Interviewer: The target is a PIN domain-containing protein, and the sequence shown may be only one domain of it.
Target sequence: MTASRLIDTSIWLDYFYRSKFKEIIDTSEILFVSILSVFEIRRKLYKDKIDPDKAATIMEFLQKKSLIQPISREIAEAATKISFYHGIPATDSLIYATAQHHQAELITRDNDFRGLENATILR
Starting binder, 64 residues: MEFTEEVLEIFFSFLDQAEENGIDIEDLSKEDFEAFASGYSPDVQEILRFFYVLFSGFDEDFLD

A model of the two together, with the target as the first chain:
């Protein structure tokens, strides 16, 4: 089980909304996604009034393409330390802590993760 | 206590129910949320409150 990549919200949104990052998402490999990214994607779809059938299709694709990772108490505690040590927002810290827990590379567009171990920022 | 798909679905069902009742989700009061959440265990309420705060807050959208 060598799940190697956890894909952040920003990448998923660009994929669904702007047809970007197909080289990252359209692979044979199963990806990881944080439950927080799932929440953020659903929030975006909800606030944008996306047609319910289309939104369901998007979420079904996400669920087939990735393993949704919950946030345990252990991950939440690690995220608190990450947030204080690196000075990054709580939600970003929770996502990064999830990636670290699974020894997965975090793939993101968010510069808040710049310099963090095993985090790749795409433009 | 875990942030799981089950609790996420509970939160979005609350939003769906509010919309069905003609409530603008942008005007959803903390009192309405707390009344909804009170039907769940304290651990679940804490997670639902986290989602409520996150849903209500302004997130920086890199595309908006």
């Amino acid at each position: 089980m060598t799940a190697s990549r956890l894909i952040d919200t920003s990448i998923w949104l660009d994929y669904f909304y702007r047809s970007k990052f197909k080289e990252i998402i359209d692979t044979s490999e199963i990806l990881f996604v944080s439950i927080l990214s799932v929440f953020e994607i659903r929030r975006k779809l909800y606030k944008d009034k996306i047609d319910p059938d289309k939104a369901a299709t998007i979420m079904e694709f996400l669920q087939k393409k990735s393993l949704i990772q919950p946030i345990s108490r252990e991950i939440a505690e690690a995220a608190t330390k990450i947030s204080f040590y690196h000075g990054i927002p709580a939600t970003d810290s929770l996502i990064y802590a999830t990636a670290q827990h699974h020894q997965a590379e975090l793939i993101t567009r968010d510069n808040d993760f710049r310099g963090l171990e095993n985090a790749t920022i795409l433009r | 206590m875990e942030f799981t798909e089950e609790v996420l679905e509970i939160f979005f069902s609350f939003l769906d129910q509010a919309e069905e009742n003609g409530i603008d989700i942008e005007d959803l009061s903390k009192e309405d949320f707390e009344a909804f959440a009170s039907g769940y265990s304290p651990d679940v309420q804490e997670i639902l409150r986290f989602f409520y705060v996150l849903f209500s807050g302004f997130d920086e959208d890199f595309l908006d």
Both the structures and the verdicts here are computed, not measured: whether a mutant counts as a better or worse binder rests on a score predicted for its interface. The first mutant carries F12P, in the middle of the binder's first helix. How does it fare against the starting design?

Designer: It ranks far worse, so the starting design stays the baseline. In that baseline, F12 lies against four target residues: F39, R42, R43 and Y46. With P12 the model no longer settles on a reliable pose, so there are no new contacts to compare. The likely reason is that proline disrupts helices and also removes the aromatic ring.

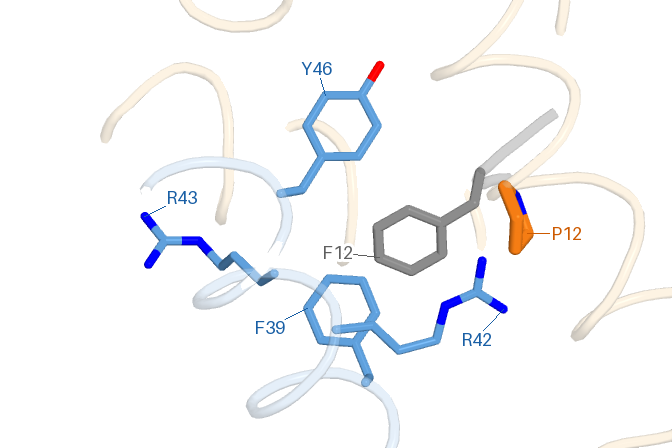
F12P, with the old side chain in gray, the new one in orange and target residues F39, R42, R43 and Y46 in blue. Only one of the repeated predictions is pictured each time, with dashes for its possible hydrogen bonds; the discussion ignores those that don't recur across predictions.

Interviewer: Next is D64S, at the binder's last residue, in a loop. What does trading an acid for a small polar side chain do?

Designer: Predicted affinity is essentially unchanged, and the baseline stays as it is. Neither D64 nor S64 holds a steady contact with the target. The chain end probably sits too far out for its charge to matter much.

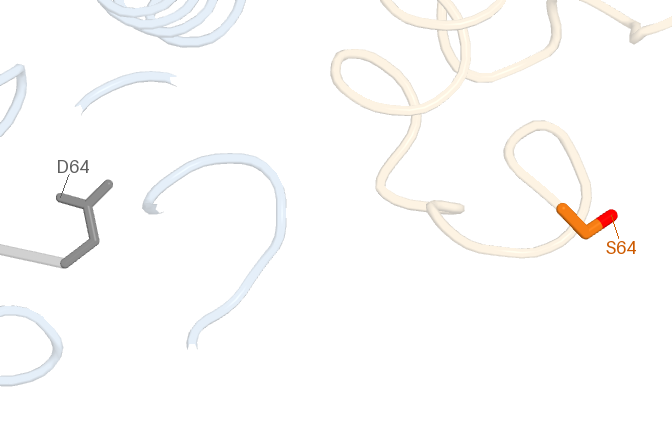
D64S at the end of the binder chain, with no target residue close enough to be drawn.

Interviewer: The third mutant makes two changes in helix 3, L54F/F55L, which swap a leucine and a phenylalanine between neighbouring positions. What happens?

Designer: The modelled interface deteriorates, and the baseline is kept. Before the swap, L54 packs against target F39 and T91, while F55 covers F39, R43, Y46 and K47. Afterwards F54 keeps only T91 and L55 keeps only R43. The backbone hydrogen bonds from these positions drop from three to one, the one from residue 55 to R43. A smaller side chain at 55 probably covers less of the target, but the two changes come together, so neither can be blamed alone.

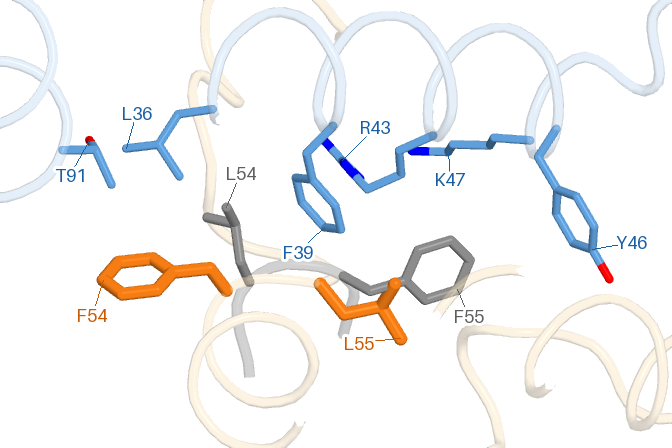
L54F/F55L in helix 3, with target residues L36, F39, R43, Y46, K47 and T91.

Interviewer: Staying in helix 3, the next mutant is F51I. F51 packs on target F39. How does isoleucine do there?

Designer: This one ranks better, and F51I joins the baseline. I51 still packs on F39, so the key contact survives the loss of the ring. Elsewhere, E2 gains contact with target P70 and F3 with I35, while L8, F11 and F12 each give up one contact. Perhaps the slimmer side chain lets the binder settle differently, though the mixed contacts don't prove it.

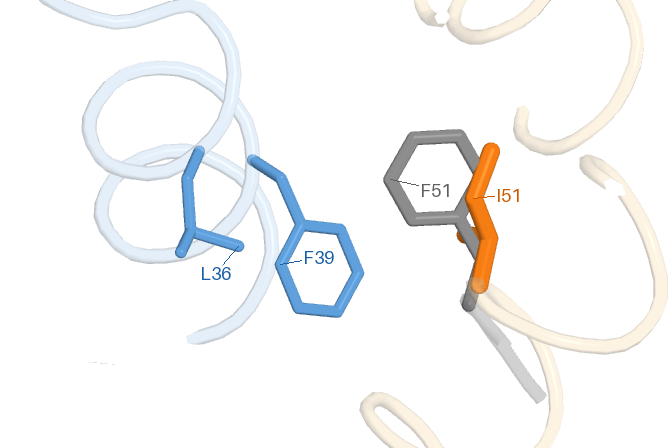
F51I in helix 3, with target residues L36 and F39.

Interviewer: With F51I in place, the next mutant is F3L, in the loop before helix 1. F3 touches target I35 and I71, and its backbone shares a hydrogen bond with the backbone of I71. What does leucine do?

Designer: Predicted affinity decreases sharply, and the baseline keeps F3. The contact list doesn't show why: L3 still packs on I35 and I71 and keeps the backbone hydrogen bond. One inference is that leucine, smaller and without a ring, fills this greasy spot less well.

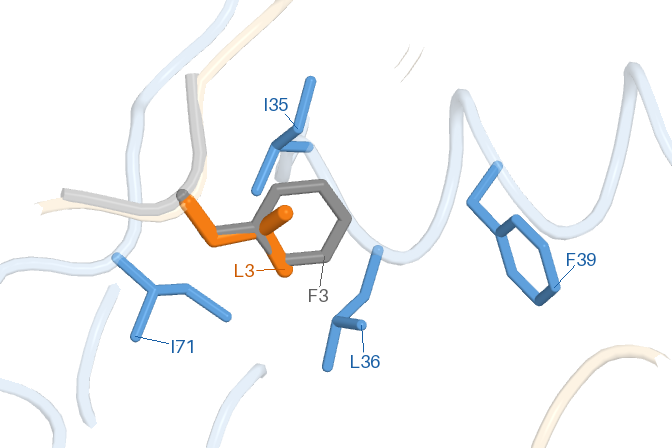
F3L in the loop before helix 1, with target residues I35, L36, F39 and I71.

Interviewer: Now F62E, in the loop near the end of the chain. It replaces a large greasy side chain with a negative one. Does the model respond?

Designer: Hardly at all; it scores level with the baseline, which doesn't change. At this stage F62 has no steady contact with the target, and neither does E62. With nothing held before or after, there is little for the change to gain or lose.

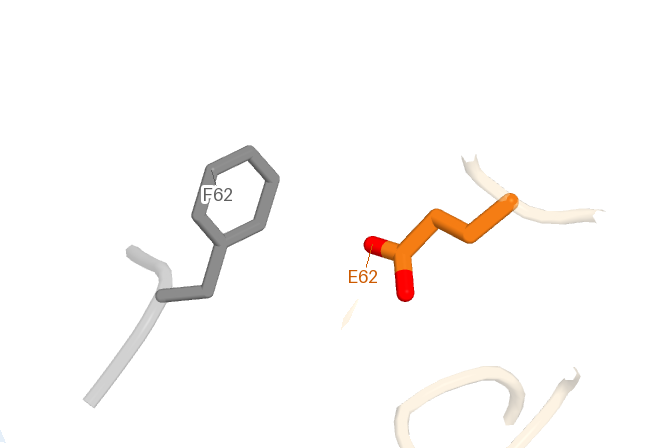
F62E in the loop near the chain end, with no target residue close enough to be drawn.

Interviewer: Then a double mutant, E26D/F55W. Position 26 is in the loop after helix 1, where E26 currently has no steady contact. Position 55 is in helix 3, where F55 packs on target F39 and R43. How does the pair do?

Designer: It scores above the baseline, and both changes are carried forward. D26 now forms a salt bridge with target K47, a natural match of opposite charges. W55 keeps F39 and R43, along with its backbone hydrogen bond to R43, and also reaches Y46 and K47. The larger aromatic surface plausibly helps, but no mutant separates the two changes, so they share the credit.

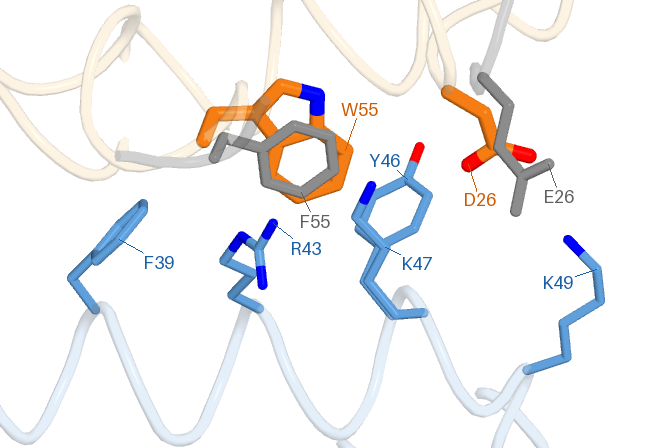
E26D/F55W, with target residues F39, R43, Y46, K47 and K49.

Interviewer: E19D comes next, near the end of helix 1. It keeps the charge but shortens the side chain. E19 hydrogen-bonds to target Y46. Does the length matter?

Designer: Not noticeably: predicted affinity stays about where it was, and E19 remains in the baseline. D19 makes only marginal contact with Y46, probably because it is shorter. Since the ranking holds, that hydrogen bond doesn't seem to carry much weight in the prediction.

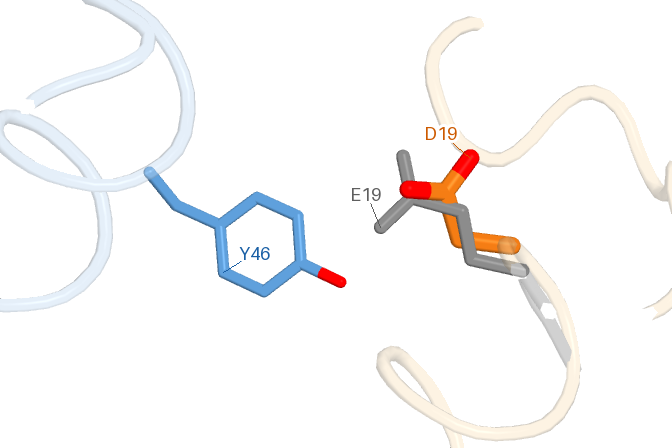
E19D near the end of helix 1, with target residue Y46.

Interviewer: One turn back in the same helix is L15I, which only changes where the side chain branches. L15 packs on target Y46, and its backbone hydrogen-bonds to the same residue. What is the verdict?

Designer: The modelled interface improves, and L15I becomes part of the baseline. I15 still packs on Y46, although the backbone hydrogen bond is no longer seen. Around it, D16 and E19 now pack on Y46 too, while E19 loses its hydrogen bond. Isoleucine's different shape may suit the face of the tyrosine better, but the contacts only hint at that.

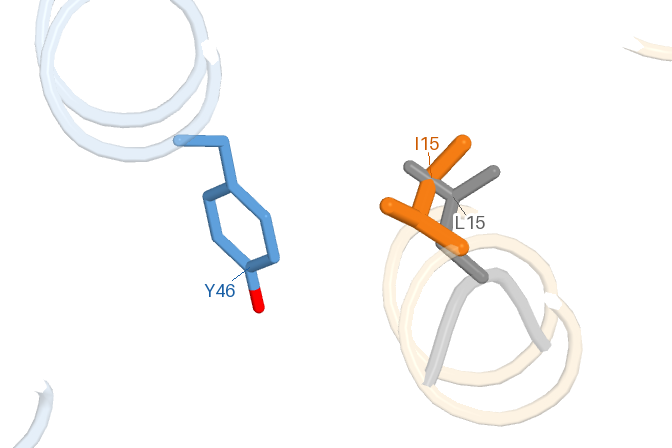
L15I in helix 1, with target residue Y46.

Interviewer: F3L returns, this time on the improved baseline. The phenylalanine has the same contacts with target I35 and I71 as before. Does the new background change the answer?

Designer: Not the direction: it ranks worse again, though the drop is less severe than the first time. F3 stays. Once more L3 keeps every listed contact of its own, and the only recorded loss is distant, where F62 lets go of target E40. The missing ring and bulk remain the best guess.

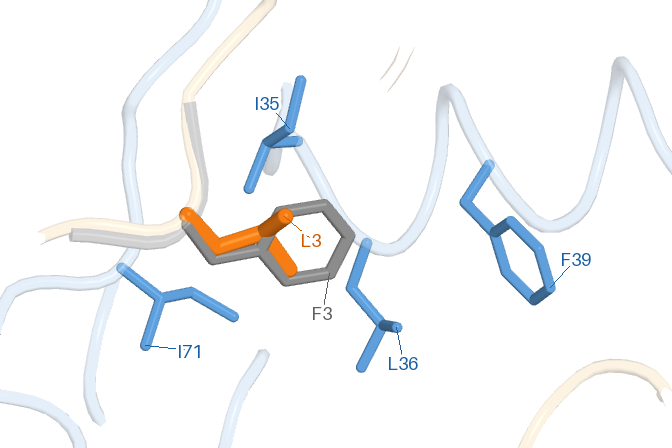
F3L on the later baseline, with target residues I35, L36, F39 and I71.

Interviewer: F62E is also tried again. On this baseline, F62 does pack on target E40. What happens when it becomes an acid?

Designer: The ranking is about the same, and the baseline keeps F62. E62 has no steady contact, which fits two negative charges having no reason to pair. D16 also stops packing on Y46. Evidently the contact between F62 and E40 adds little to the prediction.

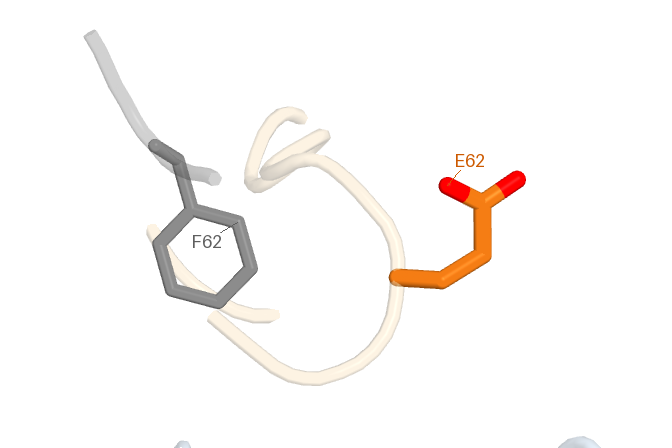
F62E on the later baseline, with no target residue close enough to be drawn.

Interviewer: Next is F58L, in the loop just after helix 3. How does a smaller greasy residue compare?

Designer: It is a near tie, so the baseline stands. Neither F58 nor L58 holds a steady contact with the target, which probably explains why the swap passes almost unnoticed.

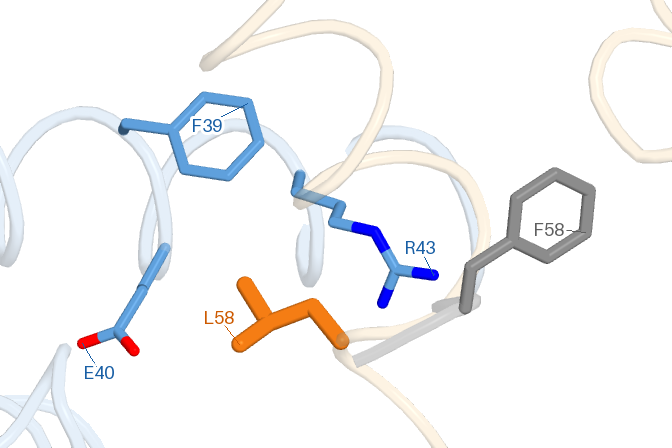
F58L in the loop after helix 3, with target residues F39, E40 and R43.

Interviewer: Another double mutant follows, F62I/D64T, with both changes in the tail of the chain. What do they do together?

Designer: Together they leave the predicted affinity roughly level, and neither is adopted. I62 loses the packing on target E40, and T64 touches nothing steadily, just like D64. E5 also loses its hydrogen bond to Q63, and D16 its packing on Y46. The contacts don't explain why those losses cost so little.

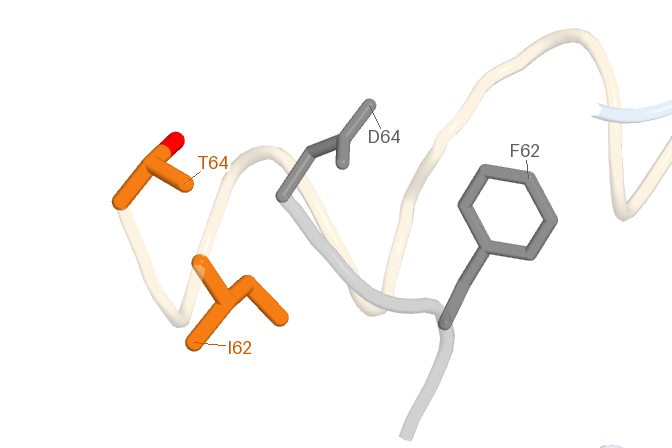
F62I/D64T in the binder's tail, with no target residue close enough to be drawn.

Interviewer: Back to position 12 in helix 1, now with F12M. Methionine is greasy and flexible and suits a helix. F12 currently packs on target F39, R42 and Y46. Is methionine a fair substitute?

Designer: It scores below the baseline, so F12 stays. M12 keeps R42 and Y46 but loses F39. A flexible chain without a ring probably makes a poorer partner for that aromatic residue. E19 regains its hydrogen bond to Y46, yet the mutant still falls short.

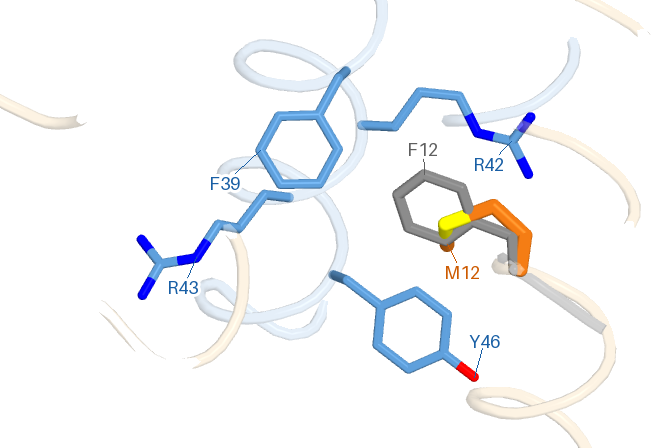
F12M in helix 1, with target residues F39, R42, R43 and Y46.

Interviewer: G57D puts an acid in the loop after helix 3, near target R43. Does the added charge help?

Designer: No real difference appears, and G57 is retained. The glycine has only a marginal contact with R43, and D57 forms no steady one. Opposite charges could attract here, but the model shows no salt bridge.

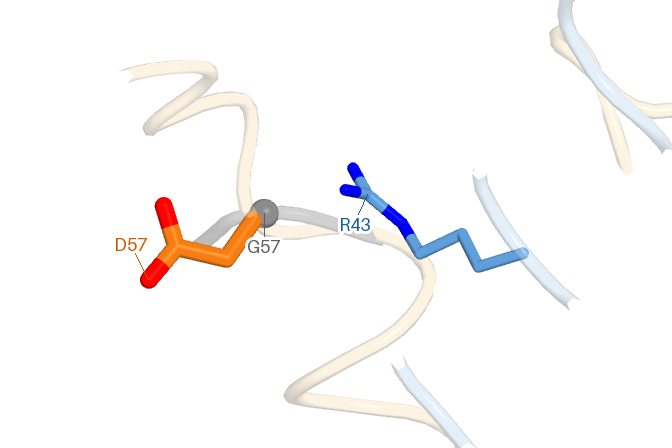
G57D in the loop after helix 3, with target residue R43.

Interviewer: Now F3L/F12M, which combines two changes already seen singly on this baseline. What does the pair do?

Designer: Predicted affinity is far lower, and the baseline is untouched. L3 keeps its contacts, while M12 again loses F39. Beyond them, E5 loses I35, D16 loses Y46 and W55 loses K47. Each change ranks worse alone, so a larger drop together suggests that the two aromatic positions both matter.

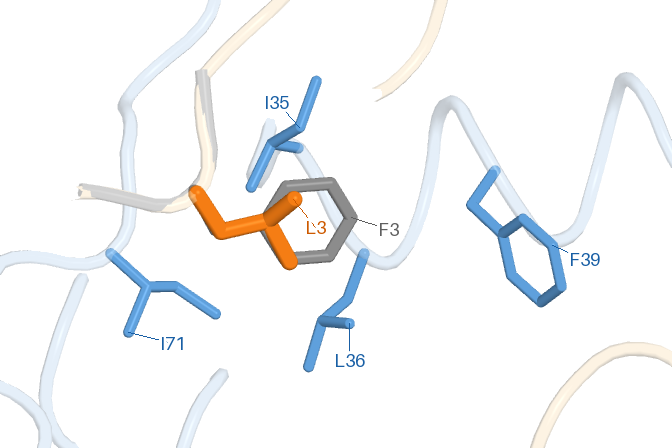
F3L from the double mutant F3L/F12M, with target residues I35, L36, F39 and I71.

Interviewer: The last mutant is D16W, in helix 1. D16 hydrogen-bonds to target Y46 and packs on it. Could a large aromatic do more?

Designer: It ranks worse, and D16 stays. W16 makes only slight contact with Y46 and the aspartate's hydrogen bond is gone, although E19 regains one. Bulk probably doesn't replace a small polar partner here.

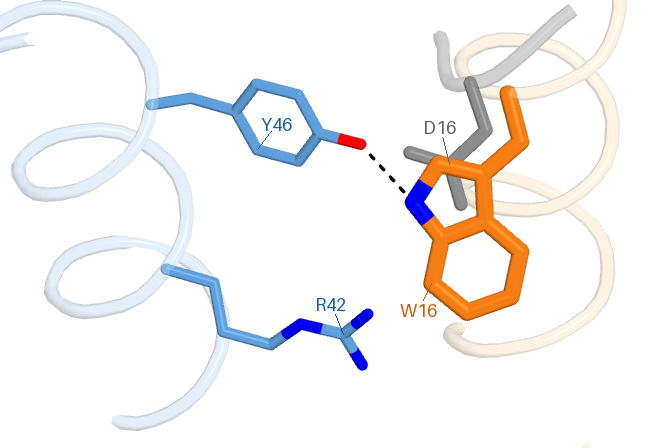
D16W in helix 1, with target residues R42 and Y46.

Interviewer: So which design ends up on top?

Designer: The L15I mutant, which carries F51I, E26D/F55W and L15I. It ranks far better than the starting design, and its interface is predicted with confidence.
Final binder: MEFTEEVLEIFFSFIDQAEENGIDIDDLSKEDFEAFASGYSPDVQEILRFIYVLWSGFDEDFLD

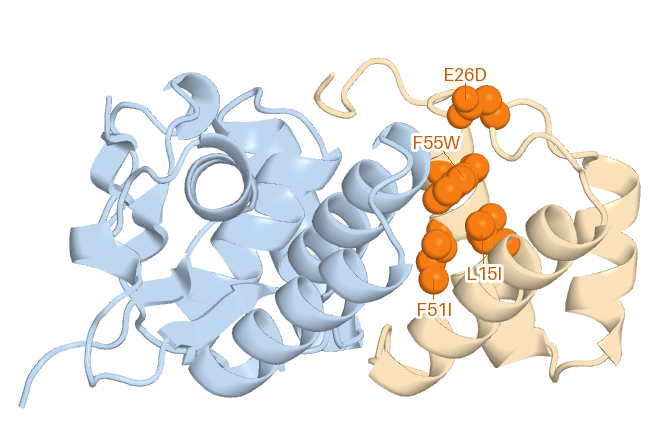
The whole final complex, with the target in pale blue, the binder in pale orange and the changed side chains as orange spheres.

Interviewer: What does this target want from a binder?

Designer: The predictions favor a greasy, partly aromatic face against target I35, F39, Y46 and I71, edged with acids that meet its positive residues. Positions 3 and 12 should stay phenylalanine: leucine at 3 ranks worse in every test, and both methionine and proline fail at 12. Isoleucine is favored at 51 and 15. Tryptophan at 55 and aspartate at 26, facing K47, look good as a pair, though their separate shares are unknown. D16 is better kept as a small acid beside Y46. E9 pairs with R42 and E5 with Q63, but neither is tested by a change.

The things to avoid are proline within helix 1, smaller side chains in place of F3 or F12, and bulk at 16. Swapping the residues at 54 and 55 also looks unwise, though that evidence comes from a double change. Positions 57, 58, 62 and 64 tolerate the changes tried, as does 19 when it is shortened to aspartate, so they offer little leverage on predicted binding.